# Fitting a nanobody to an acidic patch on a GNAT acetyltransferase

This site posed a problem of polarity: a binder had to satisfy exposed carboxylates and backbone groups that water already solvates well, while also covering the nonpolar side chains around them. The target was a GNAT-family acetyltransferase from Cytophagales, and the binder was a nanobody. All structures and outcomes here came from computation, and no affinity was measured.

Target sequence: MKQLVYTTLHGPQEIKQLLALQQRNLPVNISTSEAHEQGFVTVEHDFELMQAMNSTEAHIIAKDGDTVVGYCLVMLESFQDRIPVLQPMFDLFGNLSYRQKPLSDYCFFVMGQVCIDKAYRGQGVFDGMYAQLGQVYGSKYDFVVTEVATRNQRSIKAHARVGFQLLHQYTDPRGEAWDIILWDF

Starting nanobody: QVQLVESGGGLVQAGDSLRLSCAASGRTFEEQSMGWFRQALGKEREFVAVIRWDGGSTYYTDSVKGRFTISRDNAKNTVYLQMNSLKPEDTAVYYCARVYGINPDGSDMERYAAYWGQGTQVTVSS

Predicted starting complex, target first:
């Protein structure tokens, strides 16, 4: 019986596997409906960016043996200039409040992208990775923030099960509606 | 901090070939994805081609597919655009950029690009 290991990303071989998984889950490789419902990635990142982010705060991965089968990207606001796809959300943070305090009063990070190998979906990998993320970062950060397309009800429900709550809704420059959601550790 | 310098542009006739070069300065070029973009007079800058950091994938806008080839030489910190069967509609200033993200269908690729070079003019006469 295989048991998956949930841990922090370590080393260049795991980065290469993460990027290969990201590539396999791009919209061109899946249907528009599948991308919308499953919350798949829309953009490939390069190696240097992935390594730089991981060196600052490690990403969370799920492994089957030595194989990366899922990941959550941990992204700090200091990287926002290199993650332009998330810039509309980053621009909003200065105007948002949580529990009647500006977001800037808190210590938090962004989960920039969650991805699970198609063969491993429906097996608790999503919940396992978020449990690991909470275990690694929950005492260091007040909460984690991410965004999910408003129309992606499966992802919204999955994140609500983890403990995320709605912080804000907005429409990006392309016309896509997004929920900014927050998981208070 | 990467700096990019394009070269190889010029005036050519329709049907000719031209090879553009983009010399990159800075560390870790072999870990960076790179792209070519172009801007015709009076138009928005548009995606042309992109190559993954490891050379493992390339993507092209539809209008150049089969005619243009992007490649990279990591030993020389250089990315190339081989442009064959040039058409008047290929006339533009061509820009090299680092891309932090690749959208394979080419949509909104400029949003993922940074460290733009100054560009090199390609003019294709009929």
């Amino acid at each position: 019986m295989k048991q998956l290991v949930y841990t922090t990303l370590h080393g260049p071989q795991e980065i290469k596997q993460l990027l290969a998984l990201q590539q396999r889950n791009l919209p061109v490789n899946i249907s528009t409906s599948e991308a919308h419902e499953q919350g798949f990635v829309t953009v490939e990142h390069d190696f240097e960016l992935m390594q730089a982010m991981n060196s600052t705060e490690a990403h969370i991965i799920a492994k089957d043996g030595d194989t990366v089968v899922g990941y959550c990207l941990v992204m700090l606001e200091s990287f926002q200039d290199r993650i332009p796809v998330l810039q509309p959300m980053f621009d909003l943070f200065g105007n948002l409040s949580y529990r009647q305090k500006p977001l800037s009063d808190y210590c938090f990070f962004v989960m920039g992208q969650v991805c699970i190998d198609k063969a491993y979906r429906g097996q608790g990998v999503f919940d396992g990775m978020y449990a690991q993320l909470g275990q690694v970062y929950g005492s260091k950060y007040d909460f984690v923030v991410t965004e999910v397309a408003t129309r992606n009800q499966r992802s919204i429900k999955a994140h609500a099960r983890v403990g995320f709550q709605l912080l804000h809704q907005y429409t990006d420059p392309r016309g896509e509606a997004w929920d900014i959601i927050l998981w208070d550790f | 901090q990467v700096q990019l310098v394009e070269s190889g542009g010029g005036l050519v006739q329709a049907g000719d070939s031209l090879r553009l070069s983009c010399a990159a300065s800075g560390r870790t070029f072999e870990e960076q994805s790179m792209g070519w973009f172009r801007q015709a007079l009076g138009k928005e800058r548009e995606f042309v081609a992109v190559i993954r950091w490891d050379g493992g994938s390339t993507y092209y806008t539809d209008s150049v597919k089969g005619r243009f080839t992007i490649s990279r030489d990591n030993a020389k910190n250089t990315v190339y655009l081989q442009m064959n069967s040039l058409k008047p509609e290929d006339t533009a200033v061509y820009y090299c950029a680092r891309v932090y993200g690749i959208n394979p269908d080419g949509s909104d690729m400029e949003r993922y690009a940074a460290y733009w070079g100054q560009g090199t003019q390609v003019t294709v006469s009929s």

Numbering runs sequentially along each chain, without an antibody scheme. At the start, the nanobody's three CDR loops converged on the target's E44, D46, F47 and E48. Each variant was built on the current lead and compared with it.

## 1. R52→N and R111→K

Together, R52→N in CDR2 and R111→K in CDR3 were predicted to boost binding. R52 had formed a salt bridge with target E44. Asparagine hydrogen-bonded to that carboxylate instead, and the binder's S57 joined in. R111 had sat near the like-charged target R174, whereas lysine lay against target P84. The binder's Y112 lost its packing with target V85.

Relief of charge repulsion may have helped, but neither substitution was tested alone. Both were carried forward.

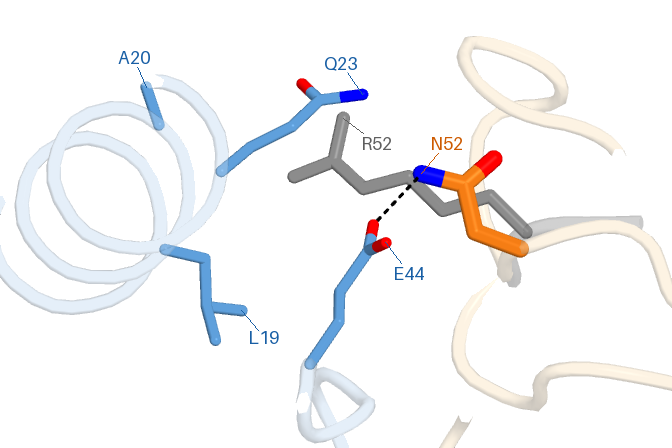
R52→N near target L19, A20, Q23 and E44, with the old side chain gray, the new one orange and target residues blue. Dashes in these pictures mark polar contacts in a single prediction; the text follows the consensus of the predictions, so the two can differ.

## 2. I102→N

With I102→N in CDR3, the nanobody was far less likely to bind, by the model. I102 had made a backbone-to-backbone hydrogen bond with target E44, and the variant could not be placed reliably. Asparagine has the same backbone groups, so the isoleucine side chain probably helped position them.

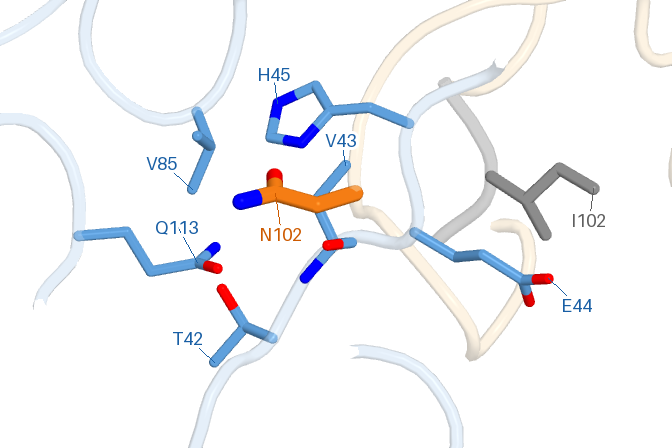
I102→N laid onto the earlier pose, with target T42, V43, E44, H45, V85 and Q113.

## 3. I102→A

I102→A was predicted to be very harmful. No dependable complex emerged in which to look for the backbone bond to target E44. Since alanine is nonpolar, avoiding polarity was apparently not enough, and isoleucine's bulk or shape seemed to matter.

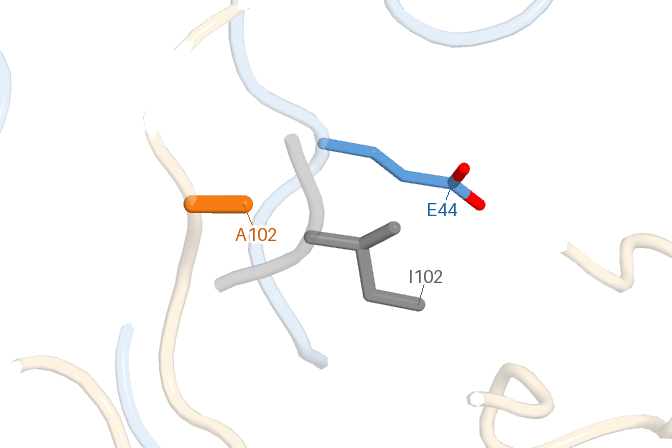
I102→A laid onto the earlier pose beside target E44.

## 4. G56→S

G56→S in CDR2 was predicted to diminish binding sharply. Glycine had only grazed target Q23, yet with serine the model found no convincing arrangement of the two proteins. So slight a contact did not explain the result on this lead.

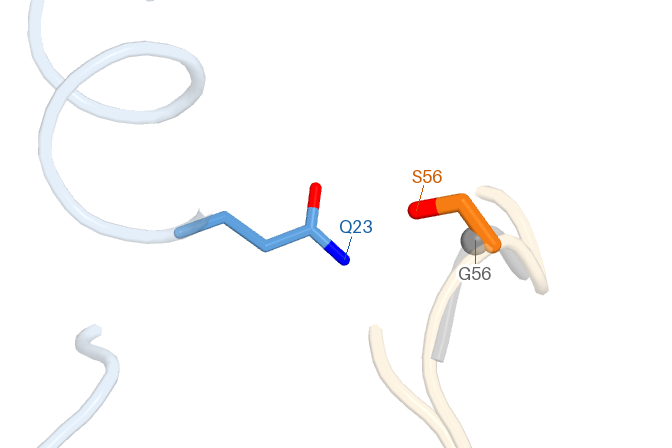
G56→S laid onto the earlier pose beside target Q23.

## 5. V99→S

The modelled interaction got much weaker with V99→S in CDR3. Valine had made only marginal contact with target D46, and the variant's placement was uncertain. Valine favors an extended backbone, so it may have braced the loop between the binder's R98 and Y100, both of which engaged D46.

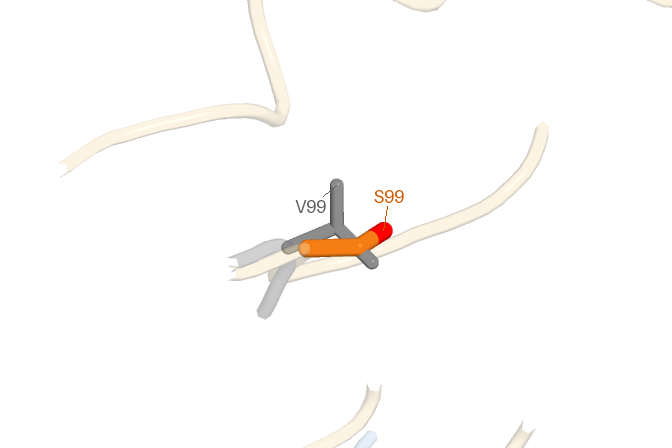
V99→S laid onto the earlier pose, with no target residue close enough to be drawn.

## 6. R98→H and K111→R

The CDR3 pair R98→H and K111→R was predicted to destabilize the complex severely. R98 had formed salt bridges with target D46 and E48, while the shorter, mostly neutral histidine only hydrogen-bonded to D46. In CDR1, T28 lost its hydrogen bond to target E48, Q32 lost its packing there, and E31 no longer sat close to that like charge.

The restored R111 rested on target P84 as lysine had. That made the lost salt bridges the likelier cause, though the two effects were not separated.

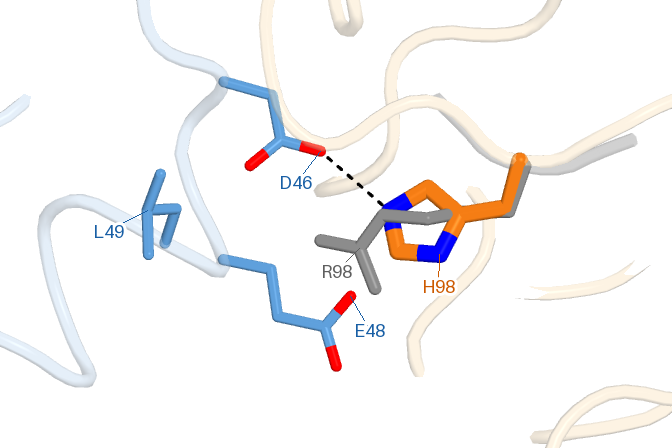
R98→H with target D46, E48 and L49.

## 7. Q32→L

Q32→L in CDR1 made the nanobody more likely to bind, by the model. Glutamine had both hydrogen-bonded to target E48 and lain against it. Leucine kept only the packing, and the binder's T28 also gave up its hydrogen bond to E48.

Glutamate has a nonpolar stem, and covering it may have been worth more than hydrogen bonds that compete with water. L32 joined the current lead.

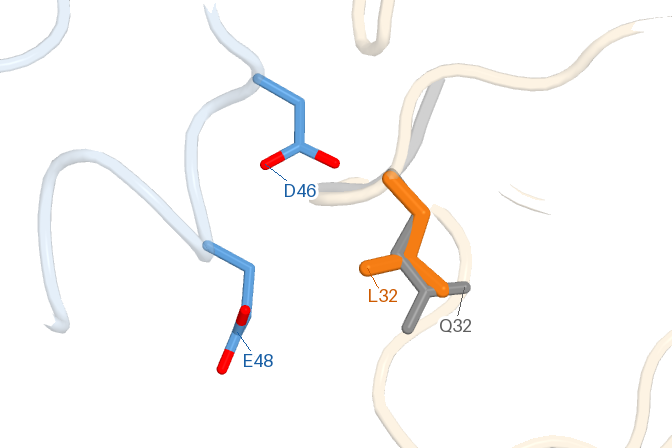
Q32→L with target D46 and E48.

## 8. Y59→L and Y100→N

Combining Y59→L in CDR2 with Y100→N in CDR3 was predicted to be highly harmful. Y59 had touched target V28 and hydrogen-bonded to E44. Y100 had paired its backbone with target D46 and leaned against R82. The variant gave no trustworthy binding geometry. Leucine lacks the hydroxyl and asparagine the broad ring, so either loss could have been responsible.

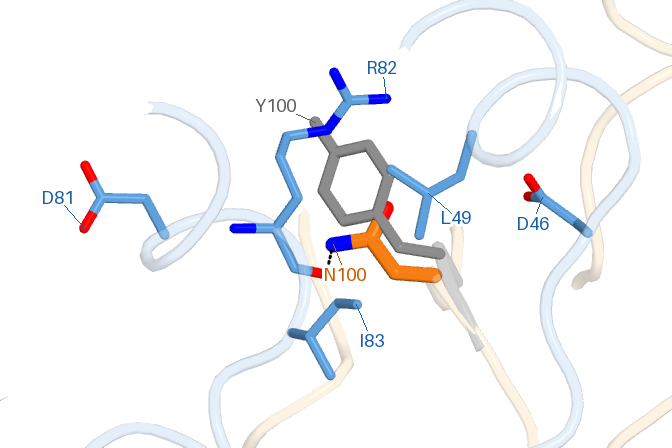
Y100→N with target D46, L49, D81, R82 and I83.

## 9. G101→N and Y112→I

With G101→N and Y112→I in CDR3, the modelled interaction got far weaker. G101 had skimmed target V43, E44 and H45, while asparagine pressed against V43 and hydrogen-bonded to the R82 backbone. Y112 had covered target V43 and P84 and hydrogen-bonded to the V85 backbone. Isoleucine touched R82 and P84 but could not make that bond.

The binder's I102 gained packing with target E44, and K111 left P84. The new contacts apparently did not repay what was lost.

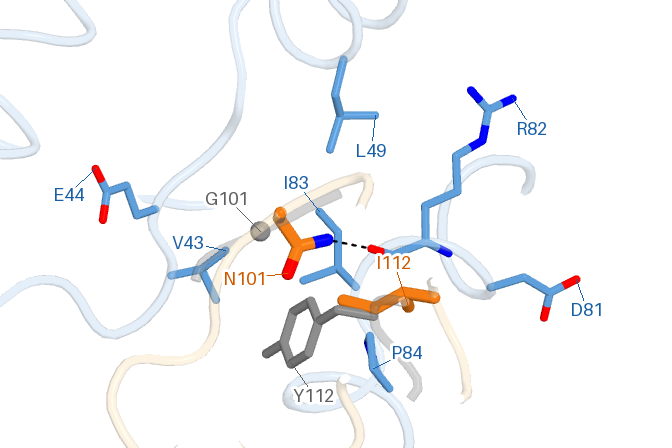
G101→N and Y112→I with target V43, E44, L49, D81, R82, I83 and P84.

## 10. S107→G and Y112→I

S107→G with Y112→I, both in CDR3, was predicted to diminish binding. Serine had hydrogen-bonded to target R174, whereas glycine made no lasting contact. I112 kept target P84 but lost V43 and the V85 backbone, and the binder's Y100 lost its backbone bond to target D46.

Both variants carrying I112 had now fallen behind, which suggested a need for tyrosine's reach and hydroxyl, although each had a second substitution.

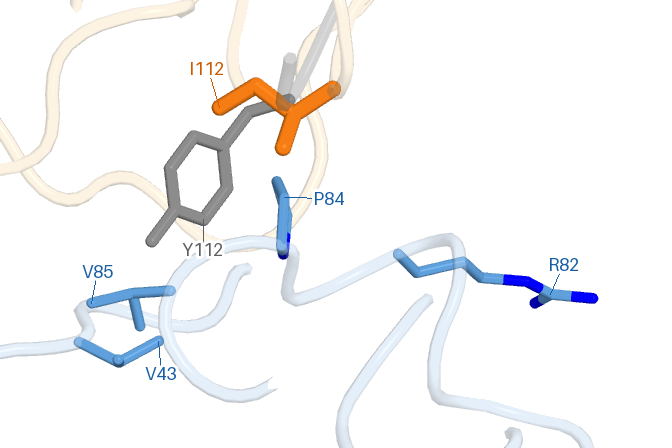
Y112→I with target V43, R82, P84 and V85.

## 11. E31→R and K111→Y

E31→R in CDR1 plus K111→Y in CDR3 left the nanobody much less likely to bind, by the model. Arginine kept E31's backbone bonds and packing with target F47 and E48, and added a salt bridge to E48 and a hydrogen bond to Q51. Y111, unlike lysine, did not settle on target P84 or anywhere else on the target.

The binder's R98 lost its salt bridge to E48, Y100 came off target R82, and Y112 shifted from P84 to V85. R31 may have competed with R98, or Y111 may have disturbed CDR3.

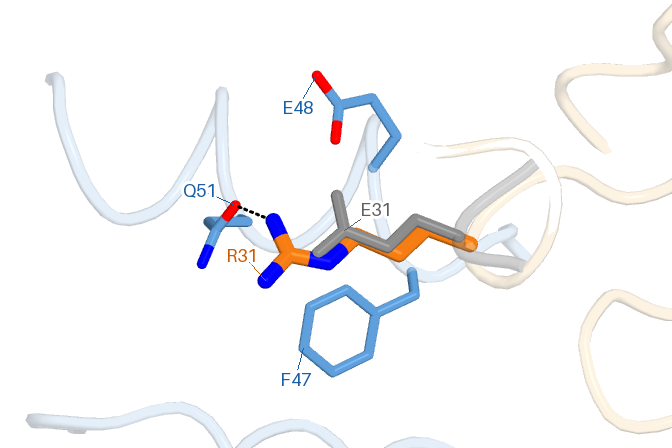
E31→R with target F47, E48 and Q51.

## 12. Y112→P

Y112→P in CDR3 was predicted to destabilize the complex greatly, and the model could not dock the variant with any certainty. Proline offered neither the aromatic ring that had covered target V43 and P84 nor a hydroxyl for the V85 backbone. It may also have distorted the loop. This time the loss of Y112 was the only change.

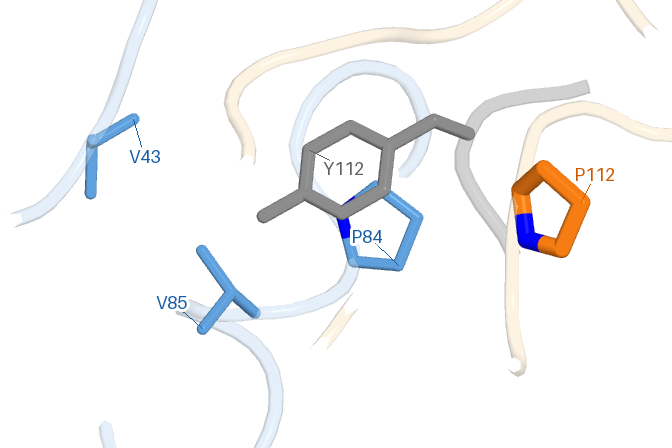
Y112→P with target V43, P84 and V85.

## 13. D108→E

D108→E in CDR3 was predicted to be harmless, with no clear gain. Aspartate had only brushed target R174 in the current lead, and glutamate just reached P84. The binder's Y112 picked up target I83, while P104 lost target L26. This peripheral position seemed to accept either acid, and D108 was kept.

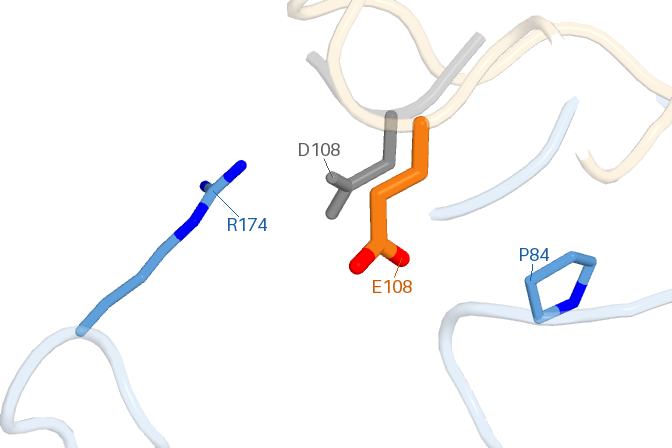
D108→E with target P84 and R174.

## 14. G56→S and N103→P

The modelled interaction got stronger when G56→S in CDR2 was paired with N103→P in CDR3. Serine kept the backbone hydrogen bond that glycine made to target Q23 in this lead, and added one from its side chain. Proline, like asparagine, hardly met target T42. However, the neighboring P104 moved from target L26 onto P27 and T42, and R98 gained packing with target E48.

Proline may have stiffened CDR3 in a useful shape. G56→S had fared badly alone, before L32 was present, so its effect appeared to depend on context. Both substitutions were carried forward.

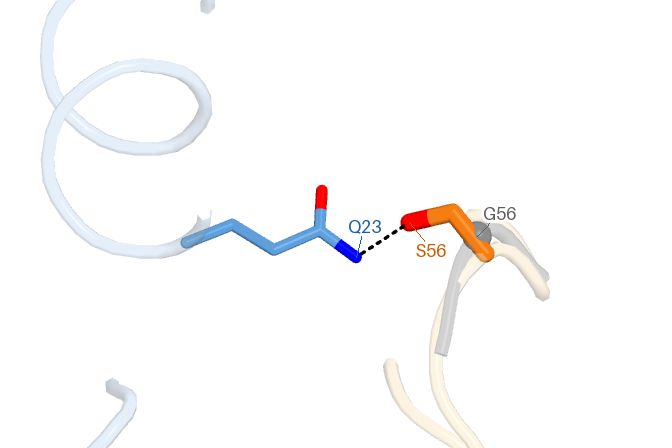
G56→S beside target Q23.

## 15. S33→G and Y100→F

S33→G in CDR1 with Y100→F in CDR3 was predicted to diminish binding heavily. Both original residues had hydrogen-bonded to target D46 through their backbones, and Y100 had also rested against target R82. No credible complex remained to inspect. Glycine may have loosened CDR1, or the tyrosine hydroxyl may have mattered in a way the contacts did not show.

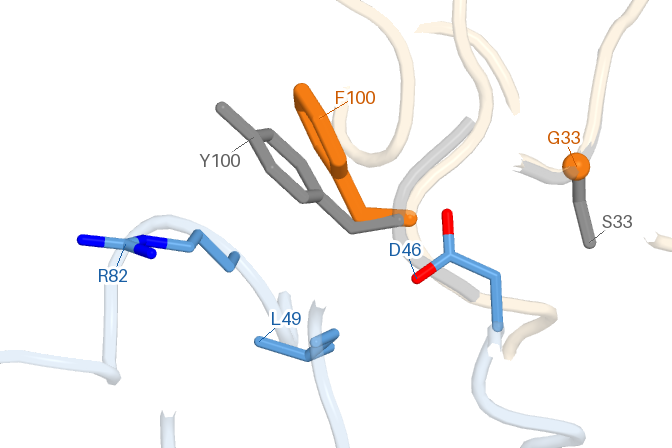
Y100→F and S33→G laid onto the earlier pose, with target D46, L49 and R82.

## 16. S33→R and D108→E

Making S33→R in CDR1 and D108→E in CDR3 was predicted to be very harmful. Arginine kept serine's backbone bond to target D46, lay against that residue, formed a salt bridge with E44 and hydrogen-bonded to the E44 and H45 backbone. E108 lost aspartate's faint contact with target R174.

Meanwhile, the binder's N52 and S57 lost their hydrogen bonds to E44, and E31 lost its backbone bond to target F47 while gaining a hydrogen bond to Q51. Since D108→E had been neutral on the previous lead, R33 was the likelier cause, perhaps by displacing E44's existing partners.

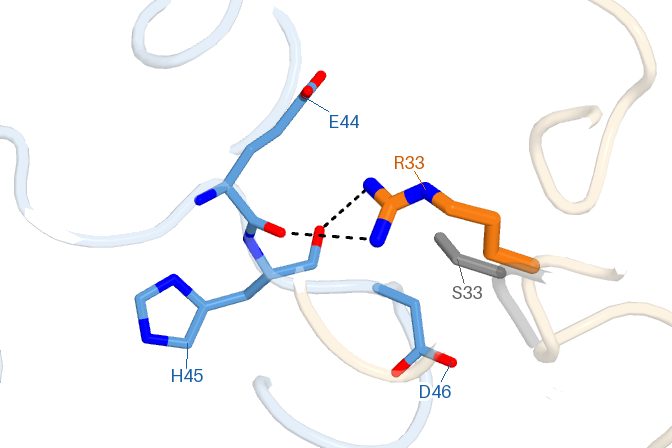
S33→R with target E44, H45 and D46.

## 17. I102→L

With I102→L in CDR3, the modelled interaction got much weaker. The backbone bond to target E44 survived, and the binder's R98 lost its packing with target E48, which hardly explained so large a drop. Taken with the asparagine and alanine variants, this suggested that the loop needed isoleucine's particular β-branched shape.

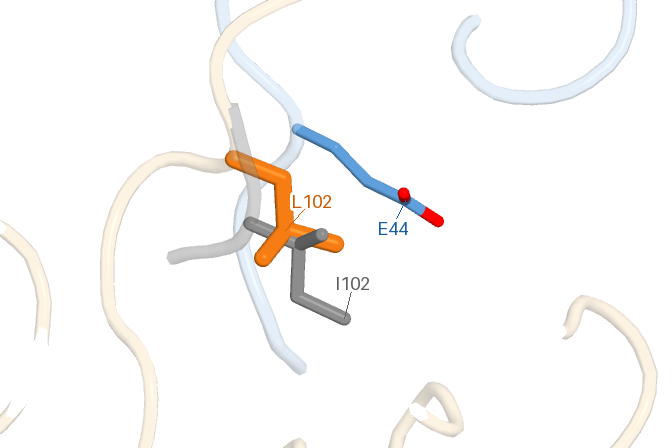
I102→L beside target E44.

## 18. S57→H

S57→H in CDR2 left the nanobody about as likely to bind, by the model. Serine had hydrogen-bonded to target Q23 and E44. Histidine kept the bond to Q23 and laid its ring against that residue, but gave up E44. The exchange seemed roughly even, and S57 stayed.

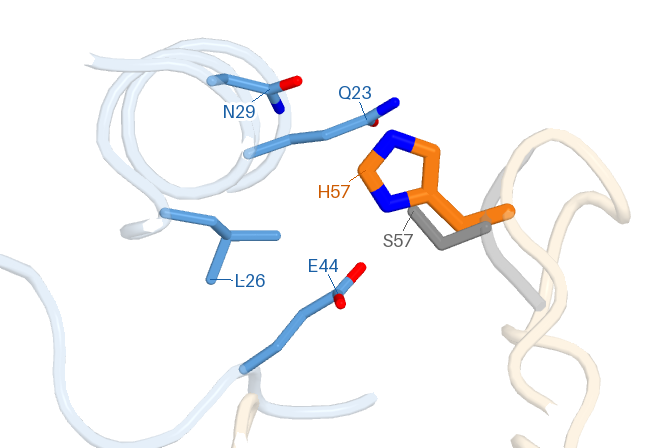
S57→H with target Q23, L26, N29 and E44.

## The resulting design and the target's preferences

The best design was variant 14, carrying Q32→L, R52→N, G56→S, N103→P and R111→K. It had a confidently modelled interface and was far more likely to bind than the start, by the model.

Final nanobody: QVQLVESGGGLVQAGDSLRLSCAASGRTFEELSMGWFRQALGKEREFVAVINWDGSSTYYTDSVKGRFTISRDNAKNTVYLQMNSLKPEDTAVYYCARVYGIPPDGSDMEKYAAYWGQGTQVTVSS

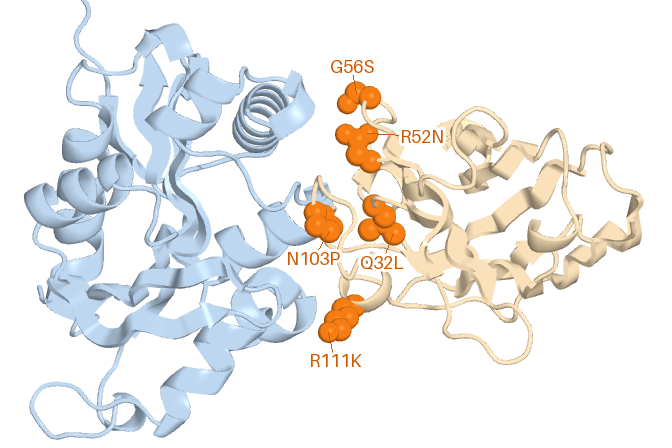
The final complex, with the target pale blue, the binder pale orange and side chains that differ from the start as orange spheres.

The predictions favored a binder that met the target's E44–E48 stretch with its backbone: I102 to E44, Y100 and S33 to D46, and E31 to F47 and E48. Side chains still mattered along this seam, especially isoleucine at 102 and valine at the nearby position 99.

For the target's carboxylates, the favored design placed R98 between D46 and E48, with the binder's R27 and nonpolar L32 also at E48. Target E44 took neutral hydrogen-bond donors in N52, S57 and Y59, while target Q23 took S56 and S57.

Around this polar core, the predictions favored aromatic and nonpolar cover. The binder's W53 lay over target L19 and F47, Y100 against R82, and P104 on P27 and T42. Y112 covered target V43, I83 and P84 and bonded to the V85 backbone, with K111 also on P84. Binder positions 57 and 108 each tolerated the alternative tried.

The predictions argued against replacing I102, V99 or Y112. They also disfavored, less conclusively because the substitutions came in pairs, replacing R98 or Y100 and adding arginine at 31 or 33, where new salt bridges came with the loss of existing contacts.